The target is a polymerase beta nucleotidyltransferase domain-containing protein from Candidatus Cloacimonetes bacterium HGW-Cloacimonetes-3, and the sequence used may represent a single domain of it.

Target sequence: MAESTTKYGIKAEYWTAILSILKSNPQVGEVILYGSRAKGNYKPGSDIDICLKGNELTQSDINSLITKLDELMLPWTIDLSGYNMITNADLIDHIERVGILL

The site is formed mostly by loops. It brings together residues near the target's N-terminus, including Thr6 and Lys11, the loop from Tyr42 to Ser46, and the stretch from Asp70 to Thr77, where a helix ends and runs into another loop. The binder is an 86-residue minibinder that faces this surface with two helices.

Starting binder sequence: SINIEPINTFTIKDEEGEEVDVGLFLITVENEDGEEVIIYVLLPEDNDEDINEFIEALEDILEDEGIPRRETREVLRAFLKILAAQ

Predicted starting complex, target first:
């Protein structure tokens, strides 16, 4: 991977930090990017929309990961959701259509 | 506290010789010693490379001036929103 790469408007080193935190929880399986950054129509200040897959993932796990991500002090807002907890069918369809495995 | 104030808009030429309008902003923020720090900032062009370089450069400047990480994040976030509104 190129060292100067920016993926979806975010530098690779920030992705590395984010993914390191997310993967630190053994209940996290796949990490899926969705939303404007996945679709390619994001703006500089757009949220980083992330959906976590994991059959045993709980809301307590999500809340703990949110707290750890906030400690990175990044200027973007990271919107973190658990796939198994999503009830909105349109959101699930969106993630299935445009989601990008990180 | 943090204050970010638009000062002016300038027309300059980019590296390709094309005219672009850039915003000039004044940042007023208090450092850890309680001193007021004033920084003038020209907004970057809307592309991923320039935006990321702007964020990193501004972060470095604020750190060198002794601005706490929380306030630094707030300043950077504010400019990301300003850039998104263009």
């Amino acid at each position: 991977m190129a060292e100067s790469t920016t993926k979806y408007g975010i530098k690779a080193e920030y992705w590395t930090a984010i993914l390191s935190i997310l993967k630190s929880n053994p209940q996290v399986g796949e990490v899926i990017l969705y939303g404007s950054r996945a679709k390619g129509n994001y703006k500089p200040g757009s949220d980083i929309d992330i959906c976590l897959k994991g059959n045993e993932l709980t809301q307590s796990d999500i809340n703990s990961l949110i707290t750890k991500l906030d400690e990175l002090m990044l200027p973007w807002t990271i919107d973190l959701s658990g796939y198994n907890m999503i009830t909105n069918a349109d959101l699930i369809d969106h993630i299935e259509r445009v989601g990008i495995l990180l | 506290s943090i204050n970010i104030e638009p000062i002016n808009t300038f027309t300059i030429k980019d590296e390709e010789g094309e005219e672009v309008d850039v915003g000039l902003f004044l940042i007023t923020v208090e450092n850890e010693d309680g001193e007021e720090v004033i920084i003038y900032v020209l907004l970057p062009e809307d592309n991923d490379e320039d935006i990321n370089e702007f964020i990193e450069a501004l972060e470095d400047i604020l750190e060198d001036e002794g601005i706490p990480r929380r306030e630094t994040r707030e300043v950077l976030r504010a400019f990301l929103k300003i850039l998104a509104a263009q």

All structures described here are computed models of the binder with its target, and all outcomes are predictions drawn from them rather than measurements. Each trial makes one swap in the incumbent, the best design up to that point, and is judged against it.

Carrying L76A, the design is predicted to be a weaker binder than the incumbent, which at this stage is the starting sequence. Leu76 lies on the binder's second helix and packs against the ring of target Pro75. The alanine variant cannot be placed on the target with confidence, so its contacts are unknown. A methyl group has much less reach than leucine, and it plausibly leaves the proline uncovered.

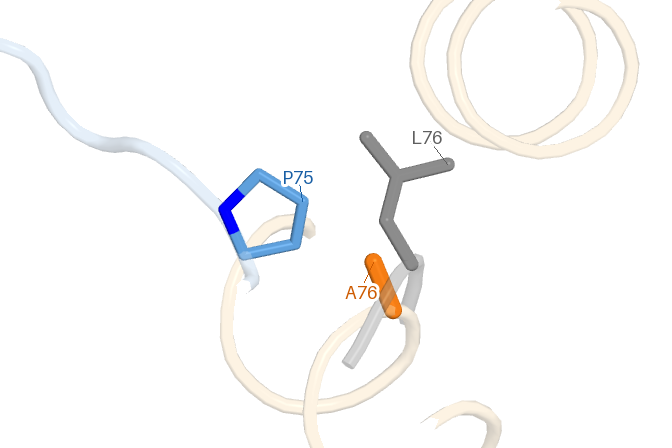
The L76A swap beside target Pro75, with the old side chain in gray, the new one in orange and the target in blue. These views use one predicted model apiece and draw its polar contacts as dashes; the description keeps to bonds found in a majority of the models.

The binder with D48Q is predicted to underperform the incumbent. Asp48, on the first helix, rests against target Thr6 and Tyr42 and hydrogen-bonds to the tyrosine. With glutamine, the model yields no reliable arrangement of the complex. Glutamine can also form hydrogen bonds, but it is longer and neutral, which suggests that the length or charge of aspartate matters here. The starting design remains the incumbent.

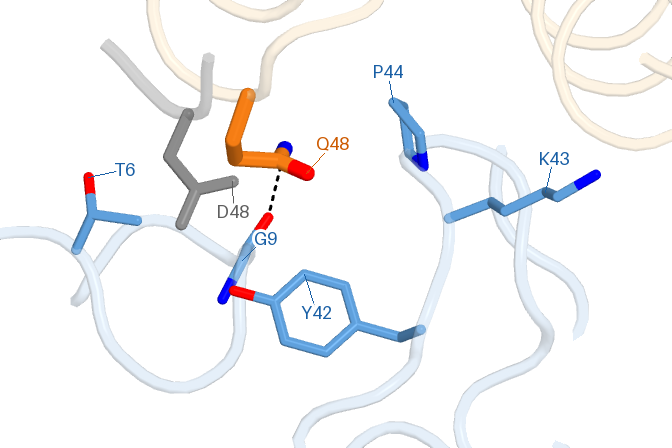
The D48Q swap with target Thr6, Gly9, Tyr42, Lys43 and Pro44.

In the A84E variant, predicted recognition of the target is about equal to that of the incumbent. Ala84, near the end of the second helix, only grazes target Lys43, Pro44 and Gly45. Glutamate could in principle pair with the lysine, but the variant's position is too uncertain to show whether it does. The swap brings no evident gain and is not kept.

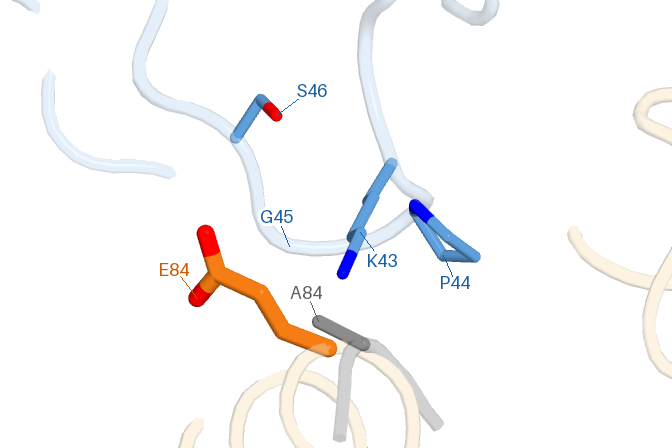
The A84E swap with target Lys43, Pro44, Gly45 and Ser46.

With L76I, the design is predicted to be a weaker binder than the incumbent. Isoleucine matches leucine in size and is similarly hydrophobic, yet the packing of binder Leu76 on target Pro75 gives way to an uncertain pose. Isoleucine branches next to the backbone, which shifts its bulk inward and suits a helix less well. Shape therefore appears to count alongside hydrophobicity.

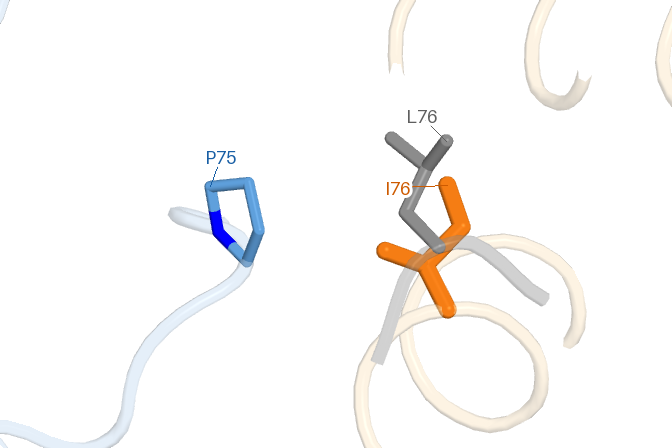
The L76I swap beside target Pro75.

The binder with R73Y is expected to fall short of the incumbent. Arg73, on the second helix, forms a salt bridge with target Asp70, hydrogen-bonds to the backbone of that residue and lies against target Met73. The tyrosine variant has no dependable pose. An aromatic ring might pack on methionine, but it cannot supply the positive charge, and loss of the pairing with Asp70 is a likely cost.

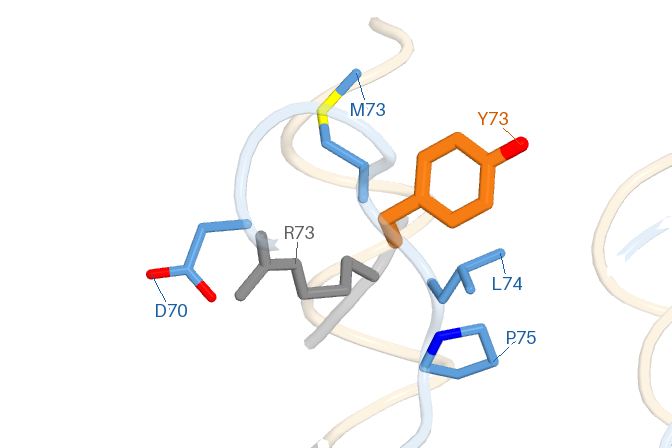
The R73Y swap with target Asp70, Met73, Leu74 and Pro75.

In the L76Y variant, modeled recognition of the target is poorer than in the incumbent. Aromatic rings often stack well on proline, but replacing the binder leucine that covers target Pro75 leaves the complex poorly defined. The rigid ring may be too bulky for the space. Taken with alanine and isoleucine, this result points to a position with a narrow tolerance for size and shape.

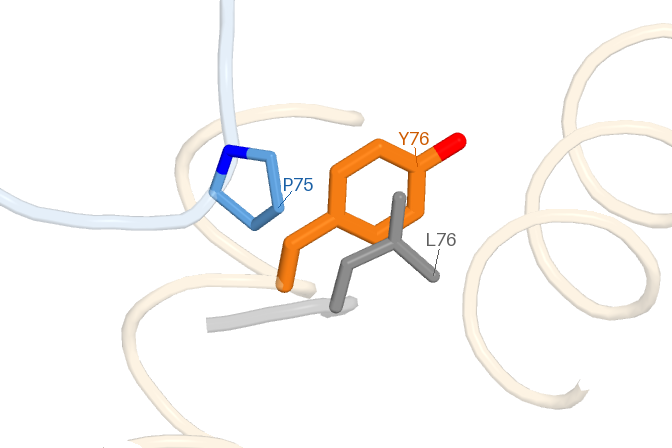
The L76Y swap beside target Pro75.

Carrying L80N, the design is expected to be a weaker binder than the incumbent. Leu80, on the second helix, sits where two target loops meet, touching Pro44 and Gly45 on one and Pro75 and Trp76 on the other. No trustworthy placement emerges for the asparagine variant. Its polar amide is presumably a poor substitute on this largely nonpolar surface, where it would shed water with few hydrogen bonds in return.

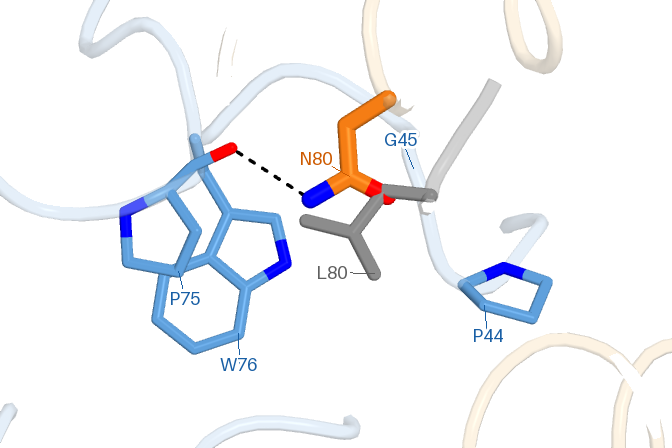
The L80N swap with target Pro44, Gly45, Pro75 and Trp76.

The binder with I55L is predicted to outbind the incumbent. Ile55, on the first helix, has no consistent contact with the target, whereas leucine in its place packs against target Trp76. Moving the branch point one carbon outward apparently brings the side chain within reach of the indole ring, extending the hydrophobic contact next to binder Leu80. The swap is kept, and this variant becomes the incumbent.

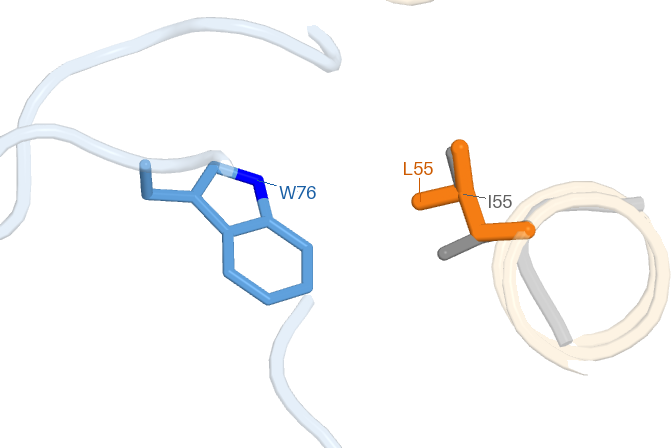
The I55L swap beside target Trp76.

In the E63L variant, computed recognition of the target improves on the incumbent. Position 63 belongs to the binder's first helix, and neither glutamate nor leucine there makes a lasting contact with the target, so contacts do not explain the gain. An indirect effect on the helix or on the binder's overall charge is possible. E63L is carried forward together with I55L.

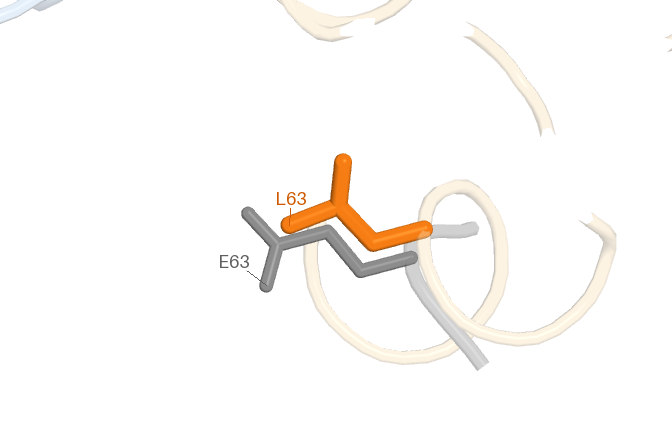
The E63L swap, with no target residue close enough to be drawn.

Carrying L80M, the design is predicted to be a far weaker binder than the incumbent. Methionine preserves the nonpolar character of binder Leu80, but the packing on target Pro44, Gly45, Pro75 and Trp76 is replaced by a pose that cannot be trusted. Since asparagine and methionine both fare worse, polarity alone is not the explanation. The junction of the two loops seems to favor a side chain that is both hydrophobic and compactly branched.

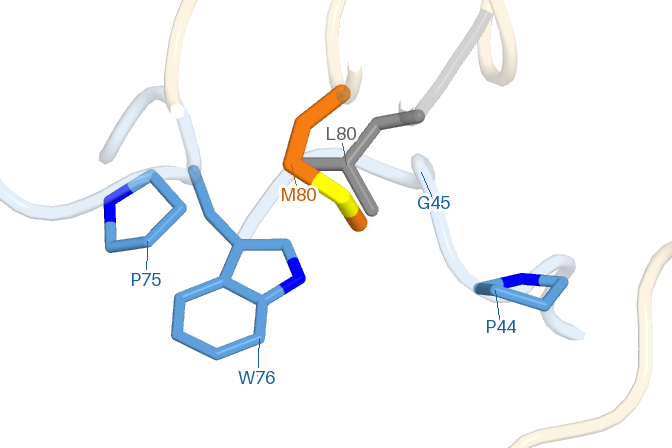
The L80M swap with target Pro44, Gly45, Pro75 and Trp76.

The binder with E59K is expected to bind more strongly than the incumbent. Glu59, on the first helix, holds no steady contact, and the lysine only brushes target Tyr14. Hydrogen bonds appear elsewhere, however: binder Glu49 to target Thr6, binder Asn52 to the backbone of target Lys11, and binder Arg69 to the backbone of target Glu71. The gain may come from a small resettling of the interface, perhaps helped by reversing a negative charge on an acidic binder. The swap joins the incumbent.

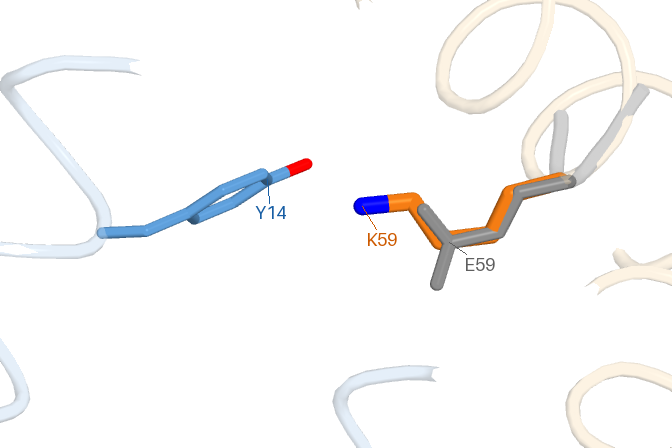
The E59K swap beside target Tyr14.

In the R69L variant, predicted recognition is poorer than in the incumbent. Arg69, on the second helix, packs on target Met73 and donates a hydrogen bond to the backbone of target Glu71. Leucine keeps the methionine contact but cannot make the bond. The hydrogen bonds from binder Glu49 and Asn52 also disappear, which suggests that the arginine helps set the position of the whole binder and that packing alone does not replace it.

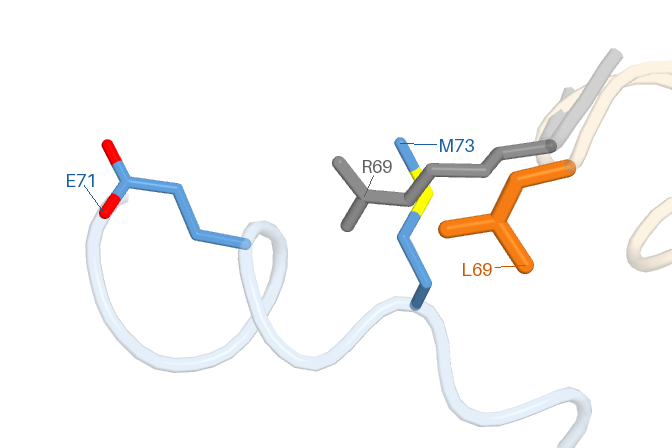
The R69L swap with target Glu71 and Met73.

With L76M, the design is expected to bind about as well as the incumbent. Methionine packs on target Pro75 just as leucine does. Unlike alanine, isoleucine and tyrosine, which were tried in the starting design, it combines a leucine-like reach with a slim, flexible chain, and this may be why it is tolerated. It offers no clear advantage, so the binder retains Leu76.

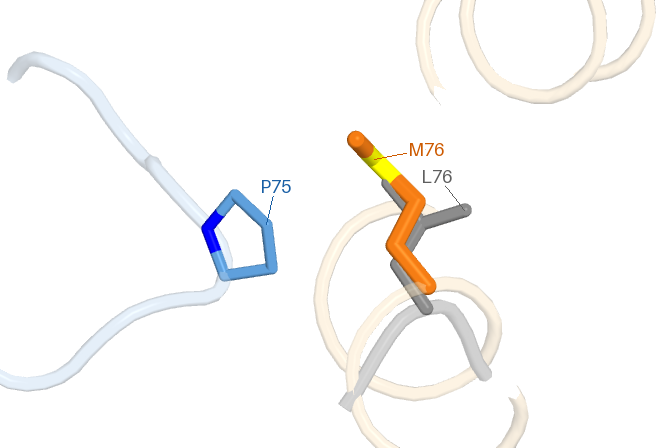
The L76M swap beside target Pro75.

The binder with E56Q is predicted to underperform the incumbent by a wide margin. Glu56, on the first helix, forms a salt bridge with target Lys11 while lying near the like charge of target Glu13. Glutamine has nearly the same shape but no charge, and the variant lacks a well-defined placement. The attraction to the lysine appears to be worth considerably more than any relief of repulsion from Glu13.

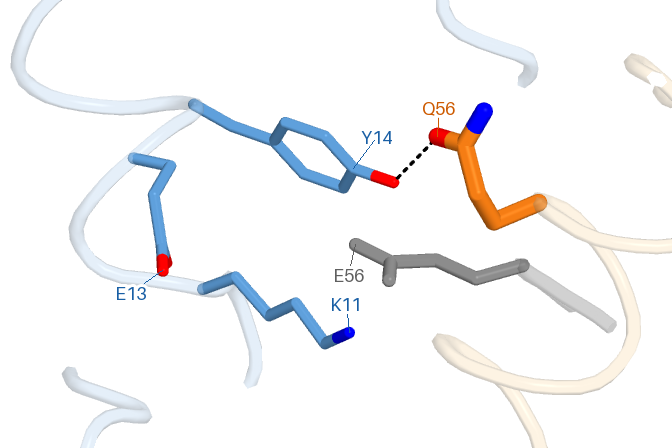
The E56Q swap with target Lys11, Glu13 and Tyr14.

In the R73Q variant, modeled recognition of the target is far poorer than in the incumbent. By this stage, binder Arg73 pairs with target Asp70 and lies along target Met73, Leu74 and Pro75. Glutamine is shorter and neutral, and the model cannot settle the variant on the target. As with tyrosine, the result is consistent with a need for a long chain that packs along the loop and ends in a positive charge.

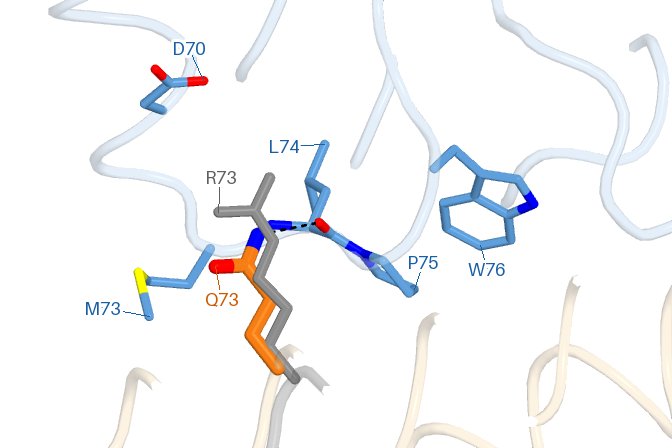
The R73Q swap with target Asp70, Met73, Leu74, Pro75 and Trp76.

Carrying A84D, the design is predicted to be a far stronger binder than the incumbent. Binder Ala84 now packs on target Lys43. Aspartate keeps that contact, adds packing on target Gly45 and hydrogen-bonds to the glycine's backbone, although the bond from binder Glu49 to target Thr6 is lost. A short carboxylate seems well placed to accept a hydrogen bond from this loop. Glutamate gave no gain here, possibly because it is too long, but it was tried in the starting design, so length is not isolated as the cause. A84D is kept.

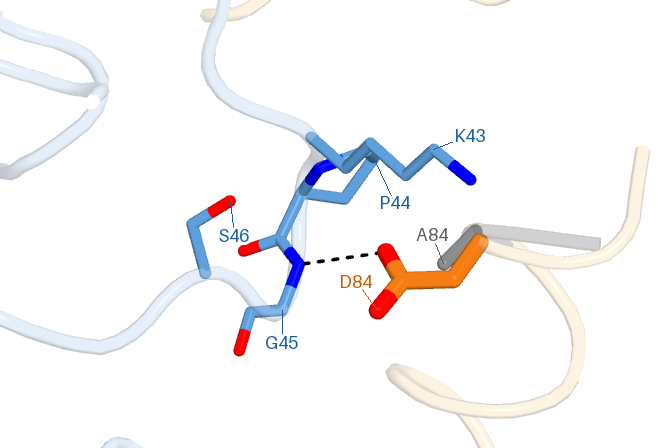
The A84D swap with target Lys43, Pro44, Gly45 and Ser46.

The binder with D48T is expected to fall far below the incumbent. Binder Asp48 packs against target Thr6, Gly9 and Tyr42 and still hydrogen-bonds to the tyrosine, whereas threonine keeps no stable contact with the target. With both the longer glutamine and the branched threonine predicted to be worse, this spot appears to call for the reach and charge of aspartate. The swap is discarded.

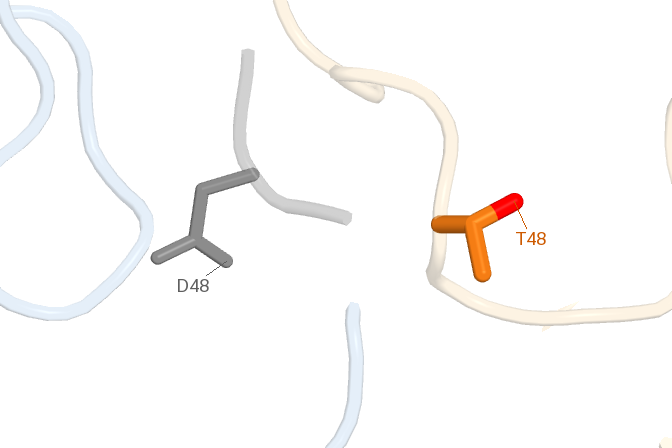
The D48T swap, with the old binder laid onto the new pose and no target residue close enough to be drawn.

The best design overall combines I55L, E59K, E63L and A84D. It is predicted to bind far better than the starting design, and its interface is modeled with confidence.

Final binder sequence: SINIEPINTFTIKDEEGEEVDVGLFLITVENEDGEEVIIYVLLPEDNDEDINEFLEALKDILLDEGIPRRETREVLRAFLKILDAQ

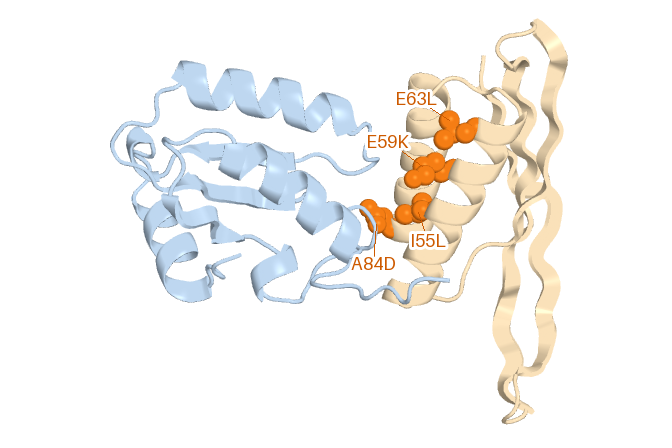
The final complex, with the target in pale blue, the binder in pale orange and the side chains that differ from the start as orange spheres.

The predictions favor a closely fitted hydrophobic center over target Pro44, Gly45, Pro75 and Trp76. Binder position 80 prefers leucine, position 76 accepts leucine or methionine, and leucine at 55 reaches the tryptophan. Binder Ile51 and Leu83 also cover Pro44, and binder Arg77 hydrogen-bonds to the backbone of Pro75, although these positions are untested.

Around that center, the models favor specific charged side chains. Binder Asp48 bonds to target Tyr42, and binder Asp84 to the backbone of target Gly45. Binder Glu56 lies against target Lys11 and, in the final complex, hydrogen-bonds to target Tyr14. Binder Arg73 pairs with target Asp70, and binder Arg69 lies on target Met73. Lys59 and Leu63 in the binder are also favored, apparently for indirect reasons. The predictions argue against neutral replacements at 48, 56, 69 and 73, against very small, beta-branched or aromatic residues at 76, and against a polar or unbranched side chain at 80.